Reshaping an antibody Fv against a bacterial DUF2188 domain

The antibody covered a patch of strands and neighbouring loops on a bacterial DUF2188 domain-containing protein. This surface mixed histidines and small nonpolar side chains with charged groups and exposed backbone.

Target sequence: MTKRSNHHVVPHKDGWAVRRENSDRVSGTYPTQGDAIRGGREISKNQRTELVIHRPNGQIREKDSHGNDPSPPKG

Starting heavy and light variable domains: VH: QVQLQESGPGLVKPSETLSLTCTVSGGFSSNAYWSWIRQPPGKGLEWIGYILGKDTTIYNPSLKSRVTISVDTSKKQFSLKLSSVTAADTAVYYCARLRTSPEETSKEIWGQGTMVTVSS VL: QSALTQPASVSGSPGQSITISCTGTSSDFGDLDDASWYQQHPGKAPKFMIYDVSKRASGVSNRFSGSKSGNTASLTISGLQAEDEADYYCSSSNSNNRIAFGGGTKLTVL

Structure prediction before any mutation:
Amino acid sequence: MTKRSNHHVVPHKDGWAVRRENSDRVSGTYPTQGDAIRGGREISKNQRTELVIHRPNGQIREKDSHGNDPSPPKG
Amino acid sequence: QVQLQESGPGLVKPSETLSLTCTVSGGFSSNAYWSWIRQPPGKGLEWIGYILGKDTTIYNPSLKSRVTISVDTSKKQFSLKLSSVTAADTAVYYCARLRTSPEETSKEIWGQGTMVTVSS
Amino acid sequence: QSALTQPASVSGSPGQSITISCTGTSSDFGDLDDASWYQQHPGKAPKFMIYDVSKRASGVSNRFSGSKSGNTASLTISGLQAEDEADYYCSSSNSNNRIAFGGGTKLTVL
């Protein structure tokens, strides 16, 4: 595949991580989901892919195609 | 079609380590939450923990000091070790696959369960 | 500390609708945005029924529906049938990456 992969915001130990789809290992670790979303949003924006945000039980909270959600800009 | 099967000893002595293996037939994905859940006889479900990929383990805090979940991708297996068992650890143990991809968010696959009794 | 509270039992007659509640008993389980429901017949593994409060799992009858209000999630089963007699568990997760199940509700169809 010459195309970039989606990234996932997933639970990781006592915090959260960004994980490339189909990777065995995380790409970066963060203390909160919000922090992981911000980090993952930069990757997905740069690669023009989706960011898939998980809940702690593995359910999909949201997909973020351009880094828009769940942290919408305020003001 | 993905199927999961628990295997391991049905009887474990107190203070020893309970060790179970879940064998996966079909797809084995790094995107899935490979999970263990237990149910004491006549009681409710208790989540034990899961492994995602090879480096992400999340454990129930009440069991965290005694639990290890690991994966062997070449054998399509993941395992549970629970150390220092007591009679309170007697239960049916289930393995389960949560989520493999966004397209499969509406599915969970559970094994049939295996009874483990902790007794002298 | 109990995480999710369900009634121990509920009952209904064939053709009726019934509702099973699941209440978060601590702030850790907040508004139950990821509430899930499982059905378990005797001797069987739990079956995944409802996720994200109100979405039906693959292959689940539209007689099963989920909802929530505040920190209480509800499973409603319409048109009760004999095969609906089972134990039902809610599940949710919290900010500390803990997953919990409710204590379970035995549904009897009379």
């Amino acid at each position: 595949m010459t195309k970039r992969s989606n990234h996932h915001v997933v639970p990781h130990k006592d915090g959260w991580a960004v994980r490339r789809e189909n990777s065995d290992r995380v790409s970066g670790t963060y203390p909160t989901q919000g922090d992981a979303i911000r980090g993952g949003r930069e990757i997905s924006k740069n690669q023009r892919t989706e960011l898939v945000i998980h809940r702690p039980n593995g359910q999909i909270r949201e997909k973020d195609s351009h880094g828009n959600d769940p942290s919408p800009p305020k003001g | 079609q993905v199927q999961l099967q628990e295997s391991g000893p049905g009887l474990v002595k107190p203070s020893e380590t309970l060790s179970l293996t879940c064998t996966v037939s079909g797809g084995f994905s790094s995107n899935a939450y490979w999970s263990w859940i237990r149910q004491p006889p006549g009681k409710g479900l208790e989540w034990i923990g899961y492994i995602l990929g090879k480096d992400t383990t999340i454990y129930n805090p009440s069991l965290k000091s005694r639990v290890t979940i690991s994966v062997d991708t070449s054998k399509k297996q993941f395992s549970l070790k629970l150390s220092s068992v007591t009679a309170a650890d007697t239960a049916v143990y289930y393995c389960a696959r949560l989520r493999t991809s966004p397209e499969e968010t509406s599915k969970e696959i559970w094994g049939q369960g295996t009874m483990v009794t902790v007794s002298s | 500390q109990s995480a999710l509270t369900q009634p121990a039992s509920v009952s209904g007659s064939p053709g009726q609708s019934i509702t099973i509640s699941c209440t978060g008993t601590s702030s850790d389980f907040g508004d139950l945005d990821d509430a899930s429901w499982y059905q378990q017949h005797p001797g069987k593994a739990p079956k995944f029924m409802i996720y994200d409060v109100s979405k039906r799992a693959s292959g689940v009858s539209n007689r099963f529906s989920g909802s929530k209000s505040g920190n209480t999630a509800s499973l409603t089963i319409s048109g009760l049938q004999a095969e609906d007699e089972a134990d039902y568990y809610c599940s949710s997760s919290n900010s500390n990456n803990r997953i919990a199940f409710g204590g379970g509700t035995k549904l009897t169809v009379l």

Numbering runs sequentially along each chain, without an antibody numbering scheme. Binder residues are marked heavy or light, and all others belong to the target. Every structure and every effect of a substitution was computed rather than measured.

Light Asp52→Glu/Ile99→Leu was checked in silico and looked like a large downgrade in predicted binding. Light Asp52 had formed a salt bridge with Arg55 and a backbone hydrogen bond to Gln59, while light Ile99 rested against Asn57. The variant could not be placed reliably. Both substitutions preserved chemical character, so side-chain length or branching may have mattered.

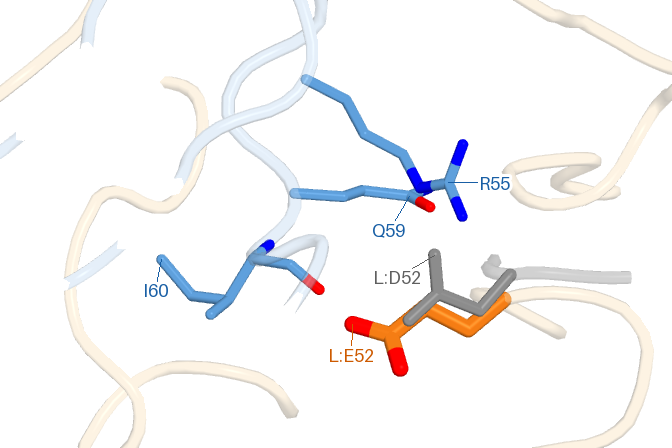
Light Asp52→Glu near Arg55, Gln59 and Ile60, with the old side chain gray, the new one orange and target residues blue. Only one of the repeated predictions is pictured each time, with dashes for its possible hydrogen bonds; the description keeps to bonds found in a majority of the models.

With heavy Tyr33→Ser/light Ser93→Asn, the predicted hold on the target was far looser. Heavy Tyr33 had lain against Pro11, His54 and Gly58 and hydrogen-bonded to His54, and light Ser93 had touched Pro56. No dependable arrangement emerged. Losing the aromatic ring was a plausible cause, but this pair could not establish that.

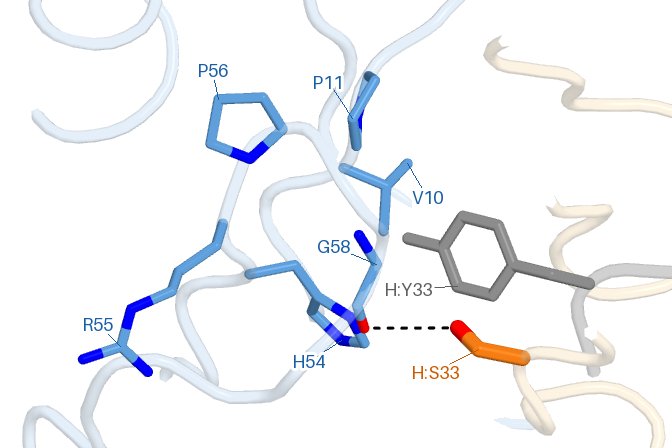
Heavy Tyr33→Ser beside Pro11, His54 and Gly58.

The heavy Asn31→Ser variant was predicted to bind about the same. The asparagine had hydrogen-bonded to Asn22, including its backbone, whereas the shorter serine made no lasting contact. Those bonds apparently contributed little, and the starting design stayed in place.

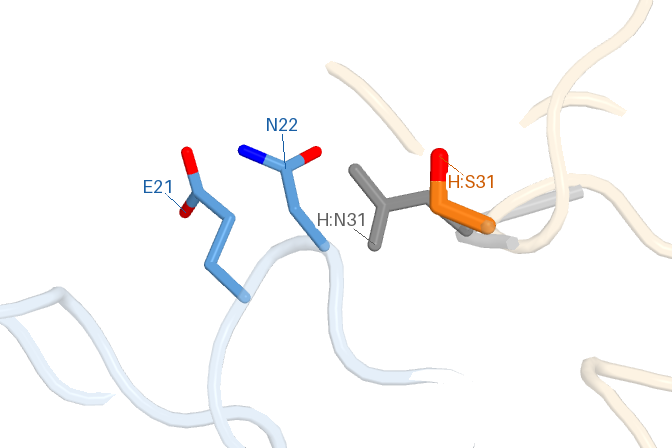
Heavy Asn31→Ser beside Glu21 and Asn22.

Heavy Tyr50→Val/Gly53→Arg/Asp55→Gln/Thr57→Trp came out as a predicted downgrade. Heavy Val50 lost the tyrosine's hydrogen bond to the Pro56 backbone. Heavy Gln55 bonded to His12 and Asp24 but gave up the aspartate's salt bridge with Arg19 and its bond to the Val26 backbone. Heavy Arg53 gained a salt bridge with Asp24 while bringing positive charge close to Arg19, and heavy Trp57 only grazed the target. Replacing a favorable charge near Arg19 with a repulsive one may have contributed.

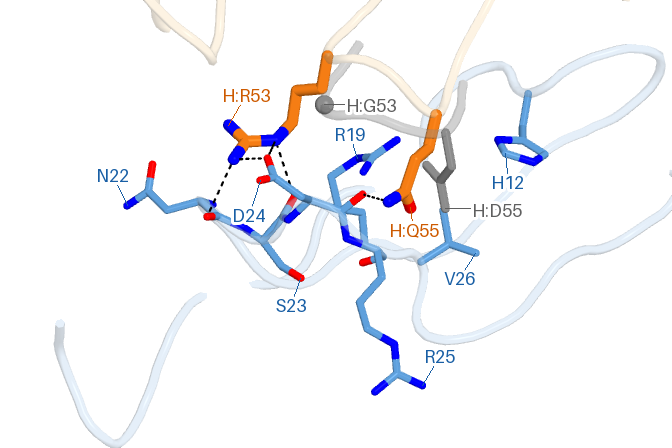
Heavy Asp55→Gln and Gly53→Arg among Arg19, Asn22, Asp24 and Arg25.

Heavy Arg99→Thr made the predicted hold tighter. The arginine had hydrogen-bonded to the Gly58 backbone, and threonine kept no regular contact. Light Ser36 and light Asp52 also lost hydrogen bonds to Gln59, while heavy Ser30 settled against Asn22. These contacts did not explain the gain, though a long, charged side chain may have been awkward to accommodate here. This became the best design so far.

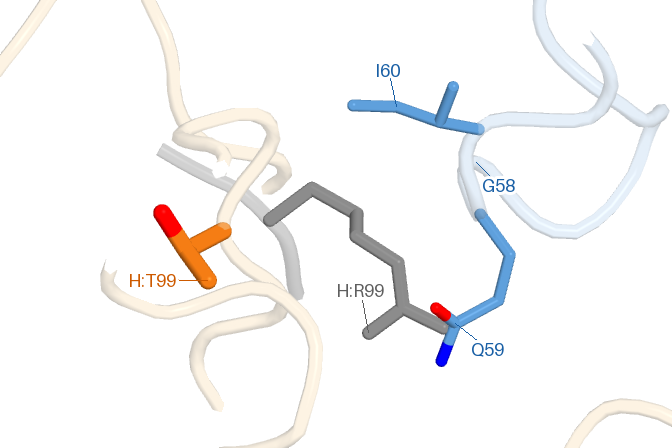
Heavy Arg99→Thr near Gly58, Gln59 and Ile60.

The light Asp33→Glu variant was expected to bind worse than the best design so far. The aspartate had only brushed Arg55, while glutamate made a salt bridge and a backbone hydrogen bond with it. The new contacts did not account for the loss, a reminder that an added ion pair need not help. The substitution was dropped.

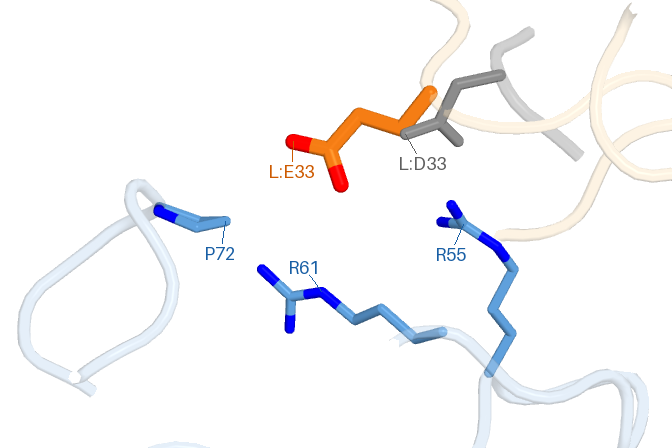
Light Asp33→Glu near Arg55, Arg61 and Pro72.

Heavy Lys54→Ser/Thr100→Met looked like a wash in the calculation. Heavy Ser54 kept the backbone-to-backbone hydrogen bond with Asp24, but exchanged the lysine's salt bridge for a bond to that residue's backbone. Heavy Met100 extended the threonine's contact with His54 to include His8. The effects may have cancelled or both been small, and the pair was not adopted.

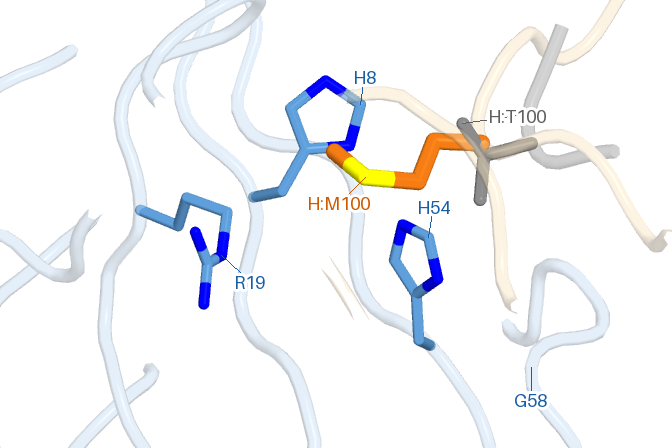
Heavy Thr100→Met among His8, Arg19 and His54.

With heavy Tyr33→Ser alone, the predicted hold was far looser. The tyrosine had covered His54 and Gly58 and hydrogen-bonded to His54, and without it the binder had no reliable placement. This single substitution showed that the position mattered in its own right. Serine retains a hydroxyl, but presumably could neither reach as far nor fill the space left by the ring.

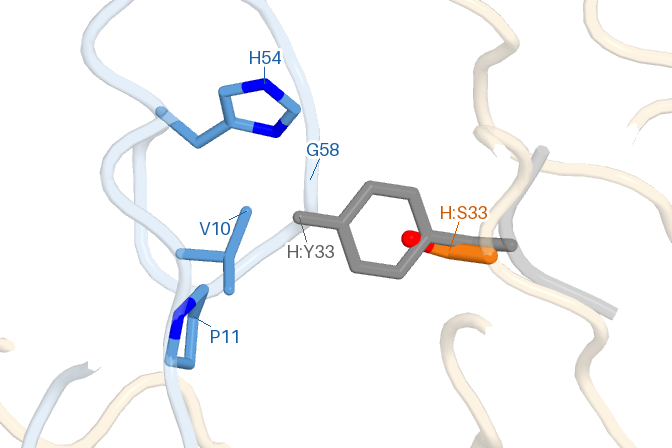
Heavy Tyr33→Ser, laid onto the earlier design's pose, near Val10, Pro11, His54 and Gly58.

The variant combining heavy Tyr33→Ser/Lys54→Leu/Thr100→Val with light Asp33→Asn was predicted to bind far worse. The original heavy residues had engaged His54, Gly58 and Asp24, and light Asp33 had skimmed Arg55. The new complex was too uncertain to read. Since heavy Tyr33→Ser had caused a large loss by itself, little could be learned about its companions.

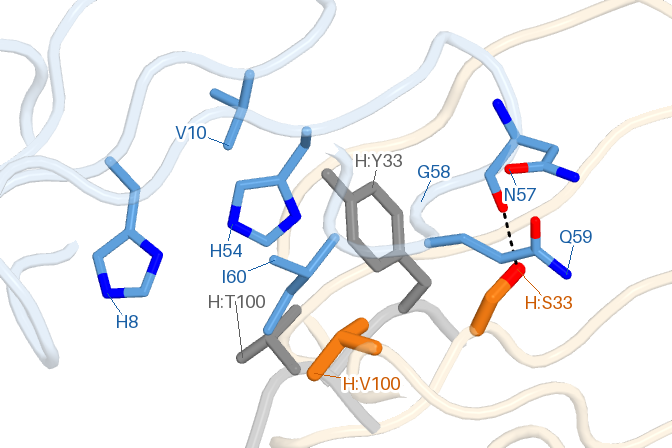
Heavy Tyr33→Ser and Thr100→Val near His8, Val10, His54 and Gly58.

Heavy Asn31→Tyr/Leu52→Glu/Ile58→Trp/Pro102→Asp registered as a large predicted downgrade. Heavy Asn31 had bonded to Asn22, heavy Leu52 had leaned on Val10 and Arg19, heavy Ile58 had lain along Pro11, His12 and Lys13, and heavy Pro102 had just reached Lys63. No trustworthy pose remained. Charge beside nonpolar Val10, or the bulk of the new rings, may have disrupted the fit.

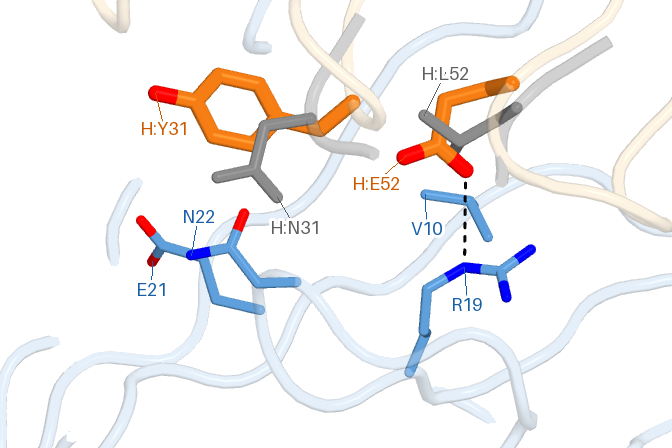
Heavy Asn31→Tyr and Leu52→Glu near Val10, Arg19, Glu21 and Asn22.

With heavy Lys54→Ser/Leu98→Lys/Thr100→Met/Thr105→Ser, the predicted hold was tighter. Heavy Ser54 again bonded to the Asp24 backbone, and heavy Met100 spanned His8 and His54. Heavy Lys98 lay against Gly58 and Gln59 as leucine had, and heavy Ser105, like threonine, only skirted Gln59 and Ile60. The serine and methionine pair had been neutral earlier, which pointed to heavy Lys98, heavy Ser105 or their interplay with that pair, although their contacts offered no explanation. All four were carried forward.

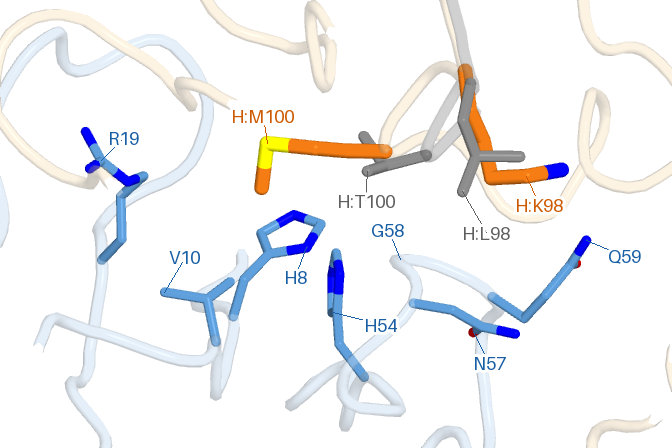
Heavy Thr100→Met and Leu98→Lys near His8, His54, Gly58 and Gln59.

The heavy Asn31→Asp/Thr99→Ser variant was expected to bind better. Heavy Asp31 hydrogen-bonded to the backbone of Asn22, where asparagine had bonded to the side chain. Heavy Ser99 lost the threonine's faint touch on Gly58. A small residue there fitted the earlier benefit of removing arginine, but neither substitution could take sole credit. Both entered the best design so far.

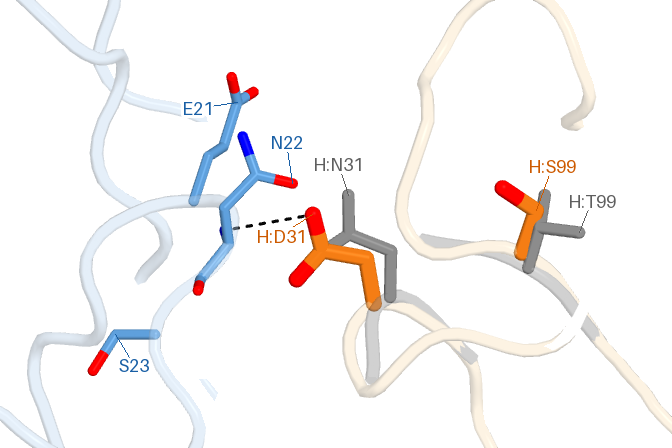
Heavy Asn31→Asp and Thr99→Ser, with Glu21, Asn22 and Ser23 drawn.

Heavy Asp31→Ser/Tyr33→Gln/Met100→Arg with light Asn97→Leu appeared in silico to be a large downgrade. Heavy Asp31 had bonded to Asn22, heavy Tyr33 to His54 and light Asn97 to the Gly15 backbone, while heavy Met100 had nestled among His8, Arg19 and His54. The variant found no convincing position. Removing the tyrosine was again suspect, as was placing arginine near Arg19.

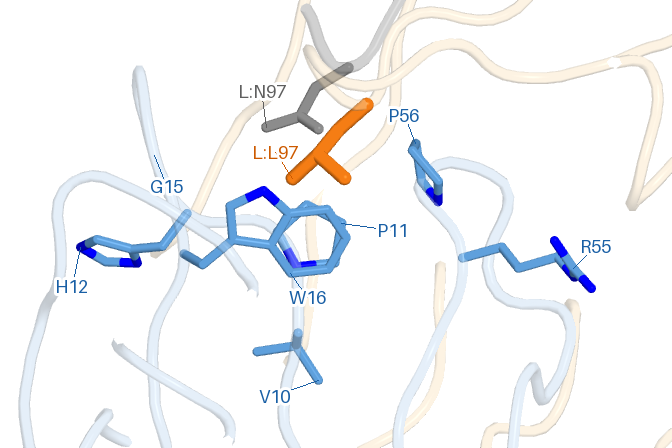
Light Asn97→Leu, laid onto the earlier design's pose, near Gly15, Trp16 and Pro56.

With heavy Leu52→Ile/Asp55→Pro/Glu108→Arg and light Ser36→Arg, the predicted hold was far looser. The binder moved to a different pose, in which heavy Ile52 and heavy Pro55 hardly met the target. The leucine's contacts with Val10 and Arg19 were gone, along with the aspartate's salt bridge to Arg19. Both new arginines paired with Asp24 at positions that had made little or no contact, but apparently could not compensate.

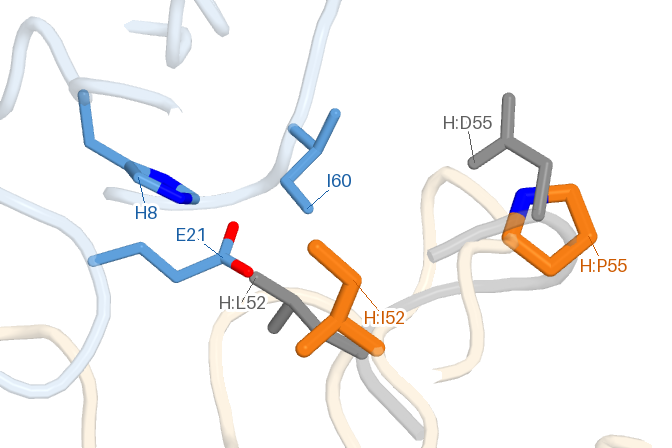
Heavy Asp55→Pro and Leu52→Ile, with the old binder laid onto the new pose and His8, Glu21 and Ile60 drawn.

The variant joining heavy Tyr33→Phe/Ser54→Gly to light Asp34→Arg/Asp52→Arg was predicted to bind far worse. Heavy Tyr33 had bonded to His54 and heavy Ser54 to Asp24. Light Asp34 had touched Arg55 and bonded to Asn57, with light Asp52 at the fringe of Arg55 and Gln59. The resulting pose was unreliable. Reversing charges near Arg55 may have caused repulsion, so the loss could not be pinned on the missing tyrosine hydroxyl.

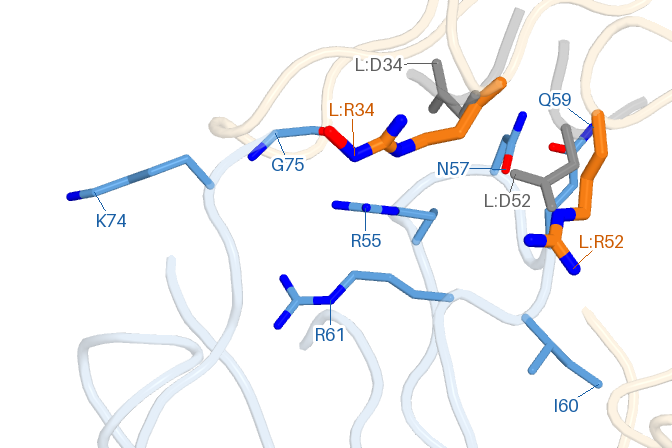
Light Asp34→Arg and Asp52→Arg near Arg55, Asn57 and Gln59.

The overall best design carried heavy Asn31→Asp/Lys54→Ser/Leu98→Lys/Arg99→Ser/Thr100→Met/Thr105→Ser and an unchanged light chain. It had a confidently modelled interface and was predicted to bind far better than the start.

Final sequences: VH: QVQLQESGPGLVKPSETLSLTCTVSGGFSSDAYWSWIRQPPGKGLEWIGYILGSDTTIYNPSLKSRVTISVDTSKKQFSLKLSSVTAADTAVYYCARKSMSPEESSKEIWGQGTMVTVSS VL: QSALTQPASVSGSPGQSITISCTGTSSDFGDLDDASWYQQHPGKAPKFMIYDVSKRASGVSNRFSGSKSGNTASLTISGLQAEDEADYYCSSSNSNNRIAFGGGTKLTVL

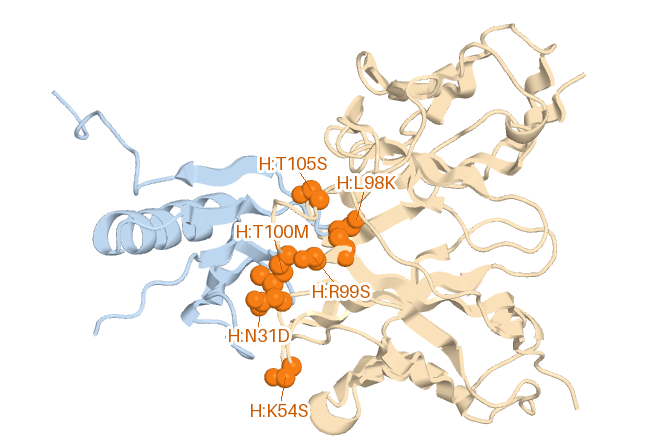
The final complex, with the target pale blue, the binder pale orange and side chains that differ from the start as orange spheres.

For this target, the predictions most clearly favor tyrosine at heavy 33, against His54 and Gly58, and a small polar residue at heavy 99. Supported only in combination are aspartate at heavy 31, serine at heavy 54 and 105, lysine at heavy 98, and methionine at heavy 100 reaching His8, Arg19 and His54.

The rest of the modelled interface suggests keeping nonpolar side chains at heavy 52, 58 and 102, against Val10, Pro11 and Ile60 respectively. It also suggests keeping heavy Asp55 paired with Arg19, heavy Tyr50 bonded to the Pro56 backbone, and light Asp34, Ser93, Asn97 and Ile99 around the stretch from Arg55 to Asn57, though none was tested alone. The predictions argue against shrinking heavy Tyr33 to serine, lengthening light Asp33 to glutamate and, more tentatively, adding positive charge near Arg19 or Arg55.